The site on this Hpt domain protein from Lysobacter posed a problem of mixed chemistry. Its helices exposed leucines, valines and a phenylalanine among arginines, lysines and polar groups, so a partner had to cover greasy surface while accommodating the charges beside it. All structures and outcomes here were computed by a structure prediction model rather than measured, and real binding may differ.

The target sequence: MKTPGFEPLSRLLRGDAARVRRVLEVFARCTGEDLQQLDRAWASRDWATIGALTHKMKSGCLQIGETSAAEGLASIEREVSAGSADDTLGRIFATTRDELDGVMMRVIAYLAYPDEAGEA

The starting design, an 82-residue minibinder: MLSFEDVFELAFTADIDYDELARLPPEDVPDRIRGGLRRAYREEARRRGLPDDASDEEAQELIDDAVRLRLAAIRRYRRARR

Predicted starting complex, target first:
């Protein structure tokens, strides 16, 4: 029995729980790497890299149905593109970064729940 | 040929311009997404020295799954822009 969550993704994959797990494993690997790079880019105020990473991660979040996180990433992308490096961007980044941690924890929790058919 | 994991890595990492796609007529979006994913598939397969036939039946099936995810992403993107 799989953990509740990611129902929209499951519907897109026609209820194939093994495919859902495989997609989320790819997402977690890709997004985990991106988050490490994002944290470094933020620390160094590398706006070009922040813009590229938030654009990329927005796509992944949208594809798995994490629309709230995607909205935060889009806001960062817009502020960086507009050249707005003020306190508002700092607050949006902090909020979105915490939300992305939530996304990763939900994915990891989903993957930790055993699926008898997909364990092998 | 590229694996399931390879195709979905491309879906999450290959360049996509959601603003450009949002400006297209909705009926043109599926073919644009499919074309982009097929191009990414061929480029990556060629880089690895693998057969790059994105029209192969098995490759098409994997790409179709990725297209469904990207179509859902565009719909969500458009709703989020209000």
């Amino acid at each position: 029995m799989k953990t509740p969550g990611f129902e929209p993704l499951s519907r897109l994959l026609r209820g194939d729980a093994a495919r859902v797990r495989r997609v989320l494993e790819v997402f977690a690997r890709c997004t985990g790497e991106d988050l490490q790079q994002l944290d470094r880019a933020w620390a160094s105020r590398d706006w070009a890299t922040i813009g590229a990473l938030t654009h990329k991660m927005k796509s992944g979040c949208l594809q798995i149905g994490e629309t709230s996180a995607a909205e935060g990433l889009a806001s960062i992308e817009r502020e960086v593109s507009a050249g707005s490096a003020d306190d508002t961007l700092g607050r949006i980044f902090a909020t979105t970064r915490d939300e992305l941690d939530g996304v990763m924890m939900r994915v990891i929790a989903y993957l930790a729940y055993p699926d008898e058919a997909g364990e092998a | 040929m590229l694996s399931f994991e390879d195709v979905f890595e491309l879906a999450f990492t290959a360049d996509i311009d959601y603003d450009e796609l949002a400006r297209l007529p909705p009926e043109d979006v599926p073919d644009r997404i499919r074309g982009g994913l097929r191009r990414a598939y061929r480029e990556e397969a060629r880089r690895r020295g693998l057969p790059d036939d994105a029209s192969d039946e098995e490759a098409q099936e994997l790409i179709d799954d990725a297209v469904r995810l990207r179509l859902a992403a565009i719909r969500r993107y458009r709703r989020a822009r209000r």

The binder met the target mainly through helices 1 and 4. Each candidate carried one mutation and was compared with the parent sequence, the best design up to that point.

The first candidate changed F to W at position 4, in helix 1, where the phenylalanine lay against the target's R19, R22 and V23. The variant was predicted to bind far worse and was dropped. Of those three, tryptophan kept only R22, suggesting that the larger ring fitted this spot poorly.

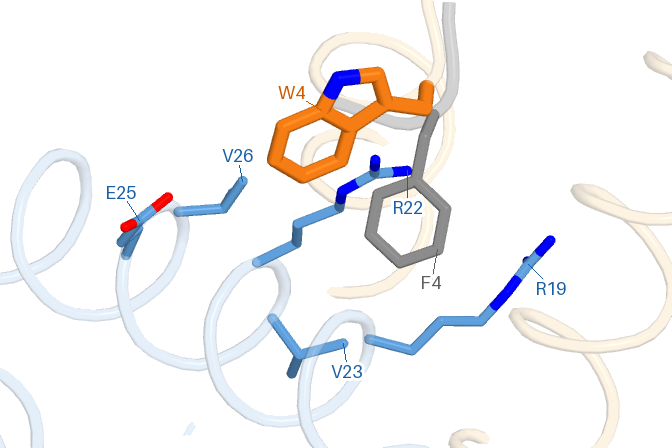
F to W at position 4 near the target's R19, R22 and V23, with the old side chain gray, the new one orange and target residues blue. Here and below, any dashes link polar atoms that lie close in one sampled model; the text counts only contacts that most of the models share.

Next came Y to E at position 77, in helix 4, whose ring rested on the target's L62. I'd call this a loser for predicted binding, and the parent sequence stayed. Glutamate still touched L62 and formed a salt bridge with the target's K58, but the binder's Y18 lost its packing on S59 and L62. The ion pair apparently could not replace aromatic cover for the leucine.

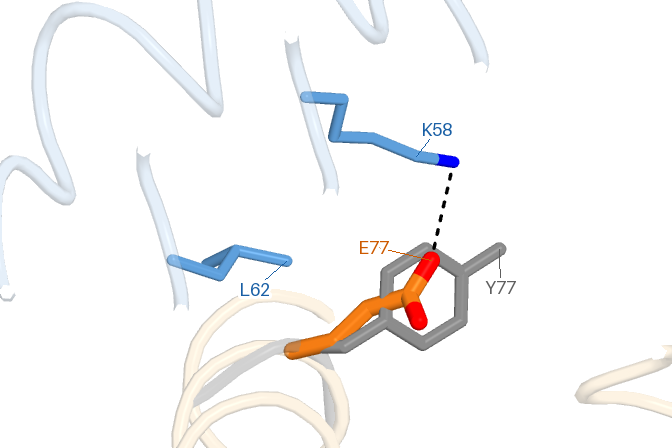
Y to E at position 77, with the target's K58 and L62.

F to E at position 12 replaced a helix 1 ring nestled among the target's V23, V26, F27, G60, Q63 and I64. Our model suggested that this severely hindered recognition, and it was discarded. Glutamate only grazed the site, and the binder's A11 lost its backbone hydrogen bond to Q63. A carboxylate was presumably too costly to bury in so nonpolar a pocket.

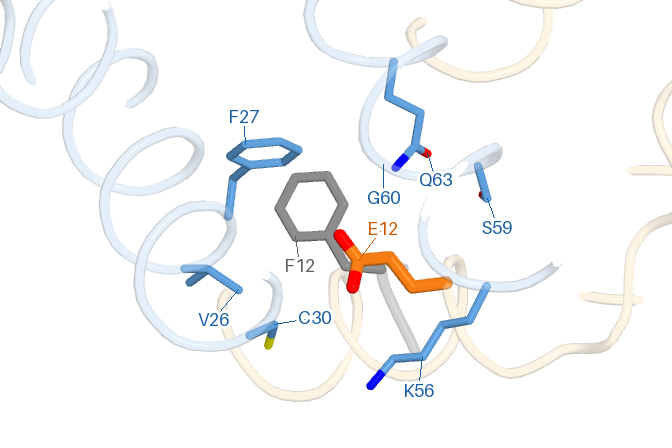
F to E at position 12, with target residues including V26, F27, G60 and Q63.

R to M at position 76 altered a helix 4 residue that hydrogen-bonded to the backbone of the target's L62 and lay against L62, G65 and T67. The variant showed a large loss in predicted affinity and was rejected. No reliable bound arrangement emerged, so I could only infer that the hydrogen bond, which methionine's side chain cannot donate, helped locate the helix.

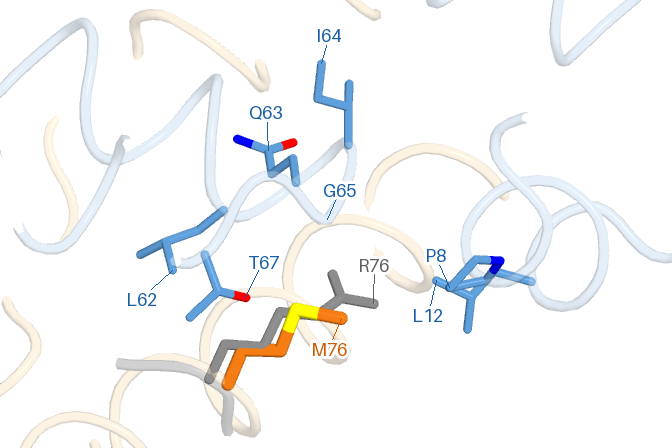
R to M at position 76, with the target's L62, Q63, G65 and T67.

F to L at position 4 revisited the ring lying on the target's R19, R22 and V23. Here the mutation raised predicted binding, and the candidate became the parent sequence. Leucine kept R19 and R22, while the binder's E5 and F8 gained packing on R22. A smaller side chain may have let helix 1 settle closer. The binder's L69 left the target's L9, L12 and L13 with both leucine and tryptophan, so that shift could not explain their opposite outcomes.

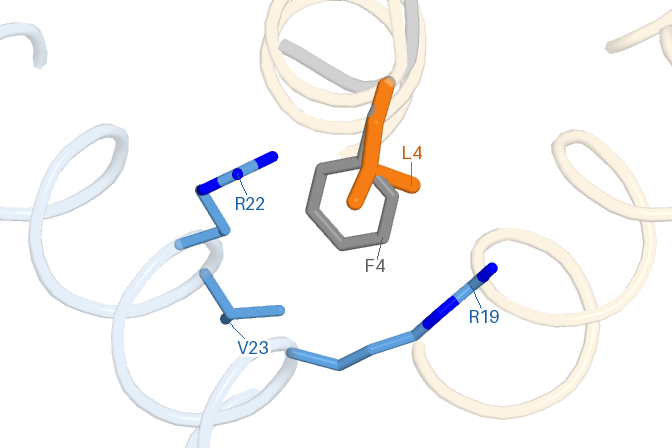
F to L at position 4, with the target's R19, R22 and V23.

A to N at position 73 enlarged a helix 4 residue whose methyl sat against the target's L62 and Q63. Of note, this sharply weakened predicted affinity, and alanine stayed. The model could not place the binder with confidence. My guess was that the helices approached too closely here to admit a larger, polar group.

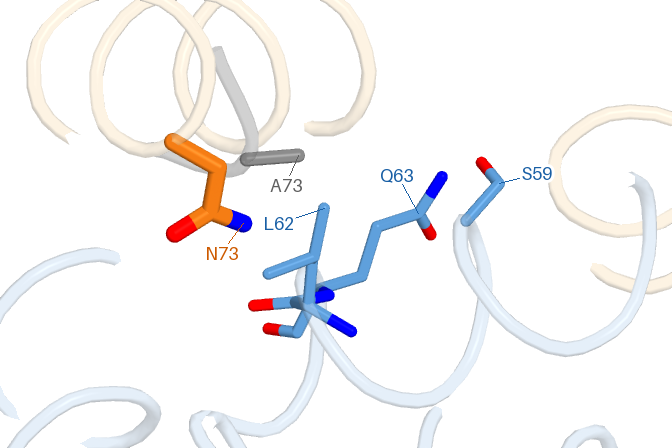
A to N at position 73, with the target's S59, L62 and Q63.

A to M at position 80 lengthened a residue near the end of helix 4 that touched the target's E71. This variant was expected to bind better, and it became the parent sequence, keeping leucine at position 4. Methionine reached the target's A70 as well as E71, although the binder's R76 lost contact with T67. The flexible chain probably covered surface beyond alanine's reach.

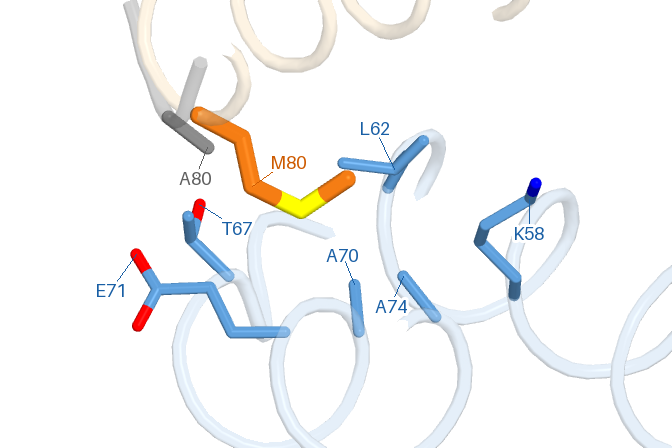
A to M at position 80, with target residues including T67, A70 and E71.

R to L at position 70, also in helix 4, replaced an arginine that by then only brushed the target's Q63. I'd count this a winner for predicted binding, and it joined the other two mutations in the parent sequence. Leucine packed properly against Q63. It may have fitted the glutamine better, and shedding a positive charge near a basic surface could also have helped.

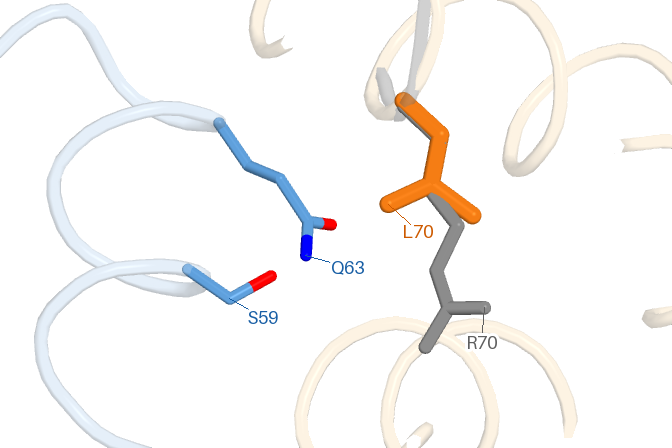
R to L at position 70, with the target's S59 and Q63.

E to D at position 9 shortened a helix 1 residue that formed a salt bridge with the target's R29 and touched C30. The model suggested essentially unchanged recognition, so the parent sequence stood. Aspartate lost the bridge and only skimmed V26 and C30, implying that this ion pair contributed little.

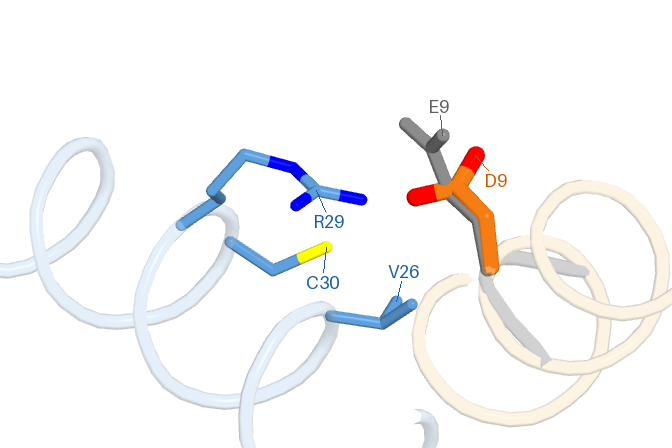
E to D at position 9, with the target's V26, R29 and C30.

F to Y at position 12 added a hydroxyl to the ring in the target's pocket around V23, V26, F27 and I64. Predicted affinity hardly changed, and phenylalanine was retained. Tyrosine kept F27 and G60, traded the other contacts for C30 and K56, and hydrogen-bonded to the target's T31 and D34. Those bonds plausibly offset the lost nonpolar packing.

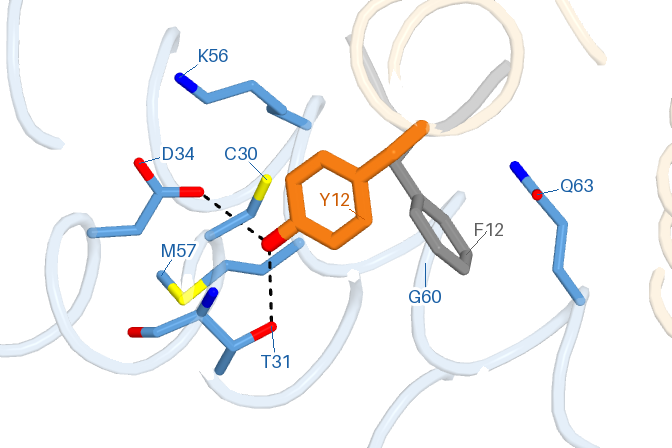
F to Y at position 12, with the target's C30, T31, D34, K56 and G60.

A to Y at position 11 put a ring on the helix 1 residue whose backbone hydrogen-bonded to the target's Q63. Here predicted binding fell steeply, and the candidate was set aside. The hydrogen bond vanished and tyrosine scarcely touched Q63, as though its bulk held the backbone away.

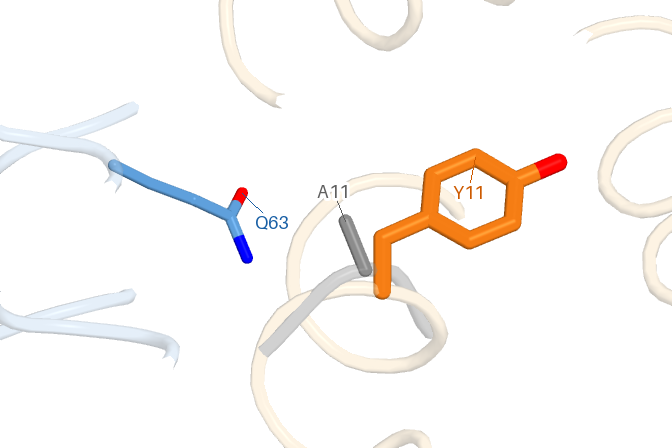
A to Y at position 11, with the target's Q63.

A to V at position 11 tested a branched side chain at that same backbone contact with the target's Q63. This left predicted affinity about as it was, and alanine stayed. The hydrogen bond survived, while helix 1 lost some packing and helix 4 gained some. The position seemed to tolerate modest bulk provided the backbone still reached Q63.

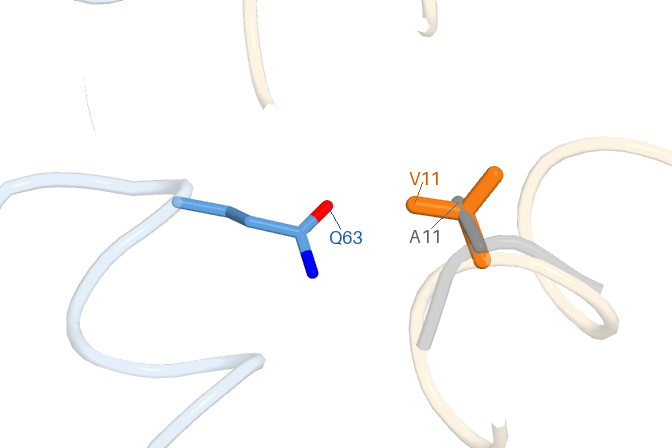
A to V at position 11, with the target's Q63.

F to R at position 12 swapped the ring contacting the target's V23, V26, F27 and I64 for a cation. The variant was predicted to bind far worse and went no further. Arginine formed a salt bridge with the target's D34, but abandoned those hydrophobic residues and sat near the like-charged K56. With both charges penalized and tyrosine tolerated, the pocket appeared to prefer an uncharged ring.

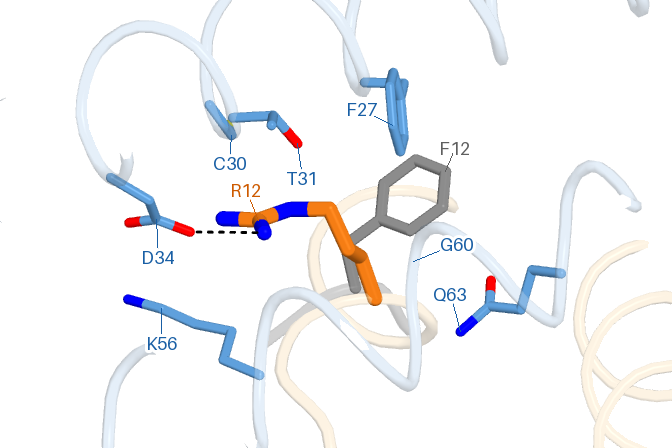
F to R at position 12, with the target's F27, C30, D34 and K56.

D to Y at position 65 replaced a helix 4 aspartate that touched the target's L13 and made a salt bridge with R19. I'd call it neutral for predicted binding, and it was not adopted. Tyrosine lay against both residues and hydrogen-bonded to R19, which apparently compensated for the ion pair.

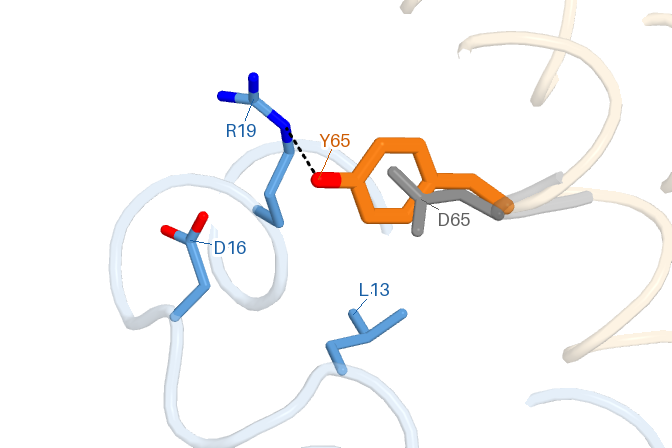
D to Y at position 65, with the target's L13, D16 and R19.

F to Y at position 8 modified a helix 1 ring lying on the target's R22, V23 and V26. The model indicated no real effect on recognition, leaving the parent sequence in place. Tyrosine kept all three contacts, though the binder's L4 came away from R19 and R22. The shared ring probably did the work.

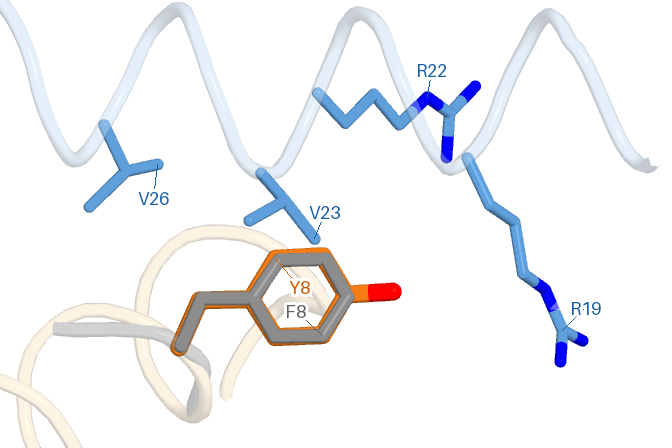
F to Y at position 8, with the target's R19, R22, V23 and V26.

E to S at position 9 removed the charge that paired with the target's R29, beside C30. Computed affinity was about the same, and glutamate stayed. Serine made only glancing contacts with V26, R29 and C30, again suggesting a dispensable salt bridge.

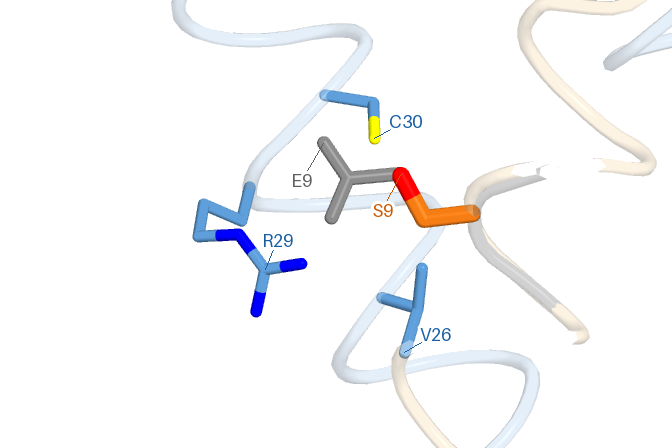
E to S at position 9, with the target's V26, R29 and C30.

E to L at position 9 put a hydrophobe in place of that partner of the target's R29 and C30. Here predicted binding held steady, and the parent sequence was kept. Leucine packed on V26 and C30 without evident benefit, so this position seemed largely indifferent to the chemistries tried.

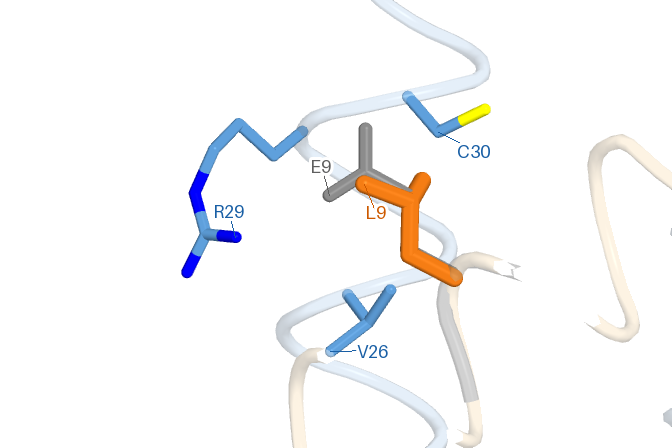
E to L at position 9, with the target's V26, R29 and C30.

The best design overall combined F to L at position 4, A to M at position 80 and R to L at position 70. It was predicted to bind far better than the starting design, with a confidently modelled interface.

The final sequence: MLSLEDVFELAFTADIDYDELARLPPEDVPDRIRGGLRRAYREEARRRGLPDDASDEEAQELIDDAVRLLLAAIRRYRRMRR

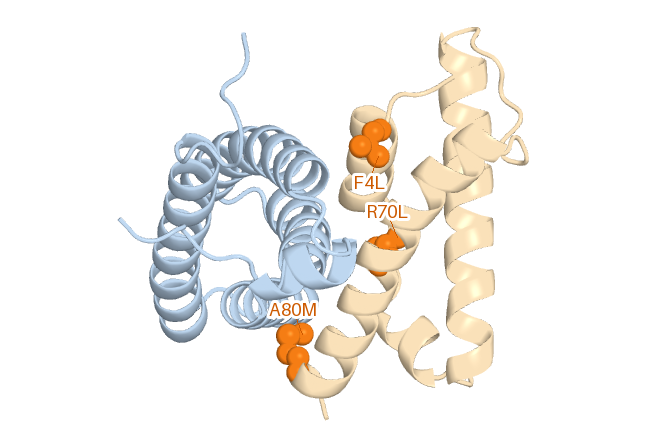
The final complex, with the target pale blue, the binder pale orange and the side chains that differ from the start as orange spheres.

The predictions favored a binder with an uncharged aromatic ring at position 12, in the target's pocket around F27, and a side chain at position 11 small enough to preserve the backbone hydrogen bond to Q63. On helix 4 they favored arginine at 76 to bond with the target's L62 backbone, alanine at 73 and tyrosine at 77 over L62. Gains came from aliphatic side chains: leucine at 4 against the target's R19 and R22, leucine at 70 against Q63, and methionine at 80 against A70 and E71. Position 8 accepted either ring tried, and the salt bridges from positions 9 and 65 were replaceable. The changes to avoid were charge at 12, large rings at 4 or 11, asparagine at 73, methionine at 76, and trading nonpolar cover for a salt bridge at 77.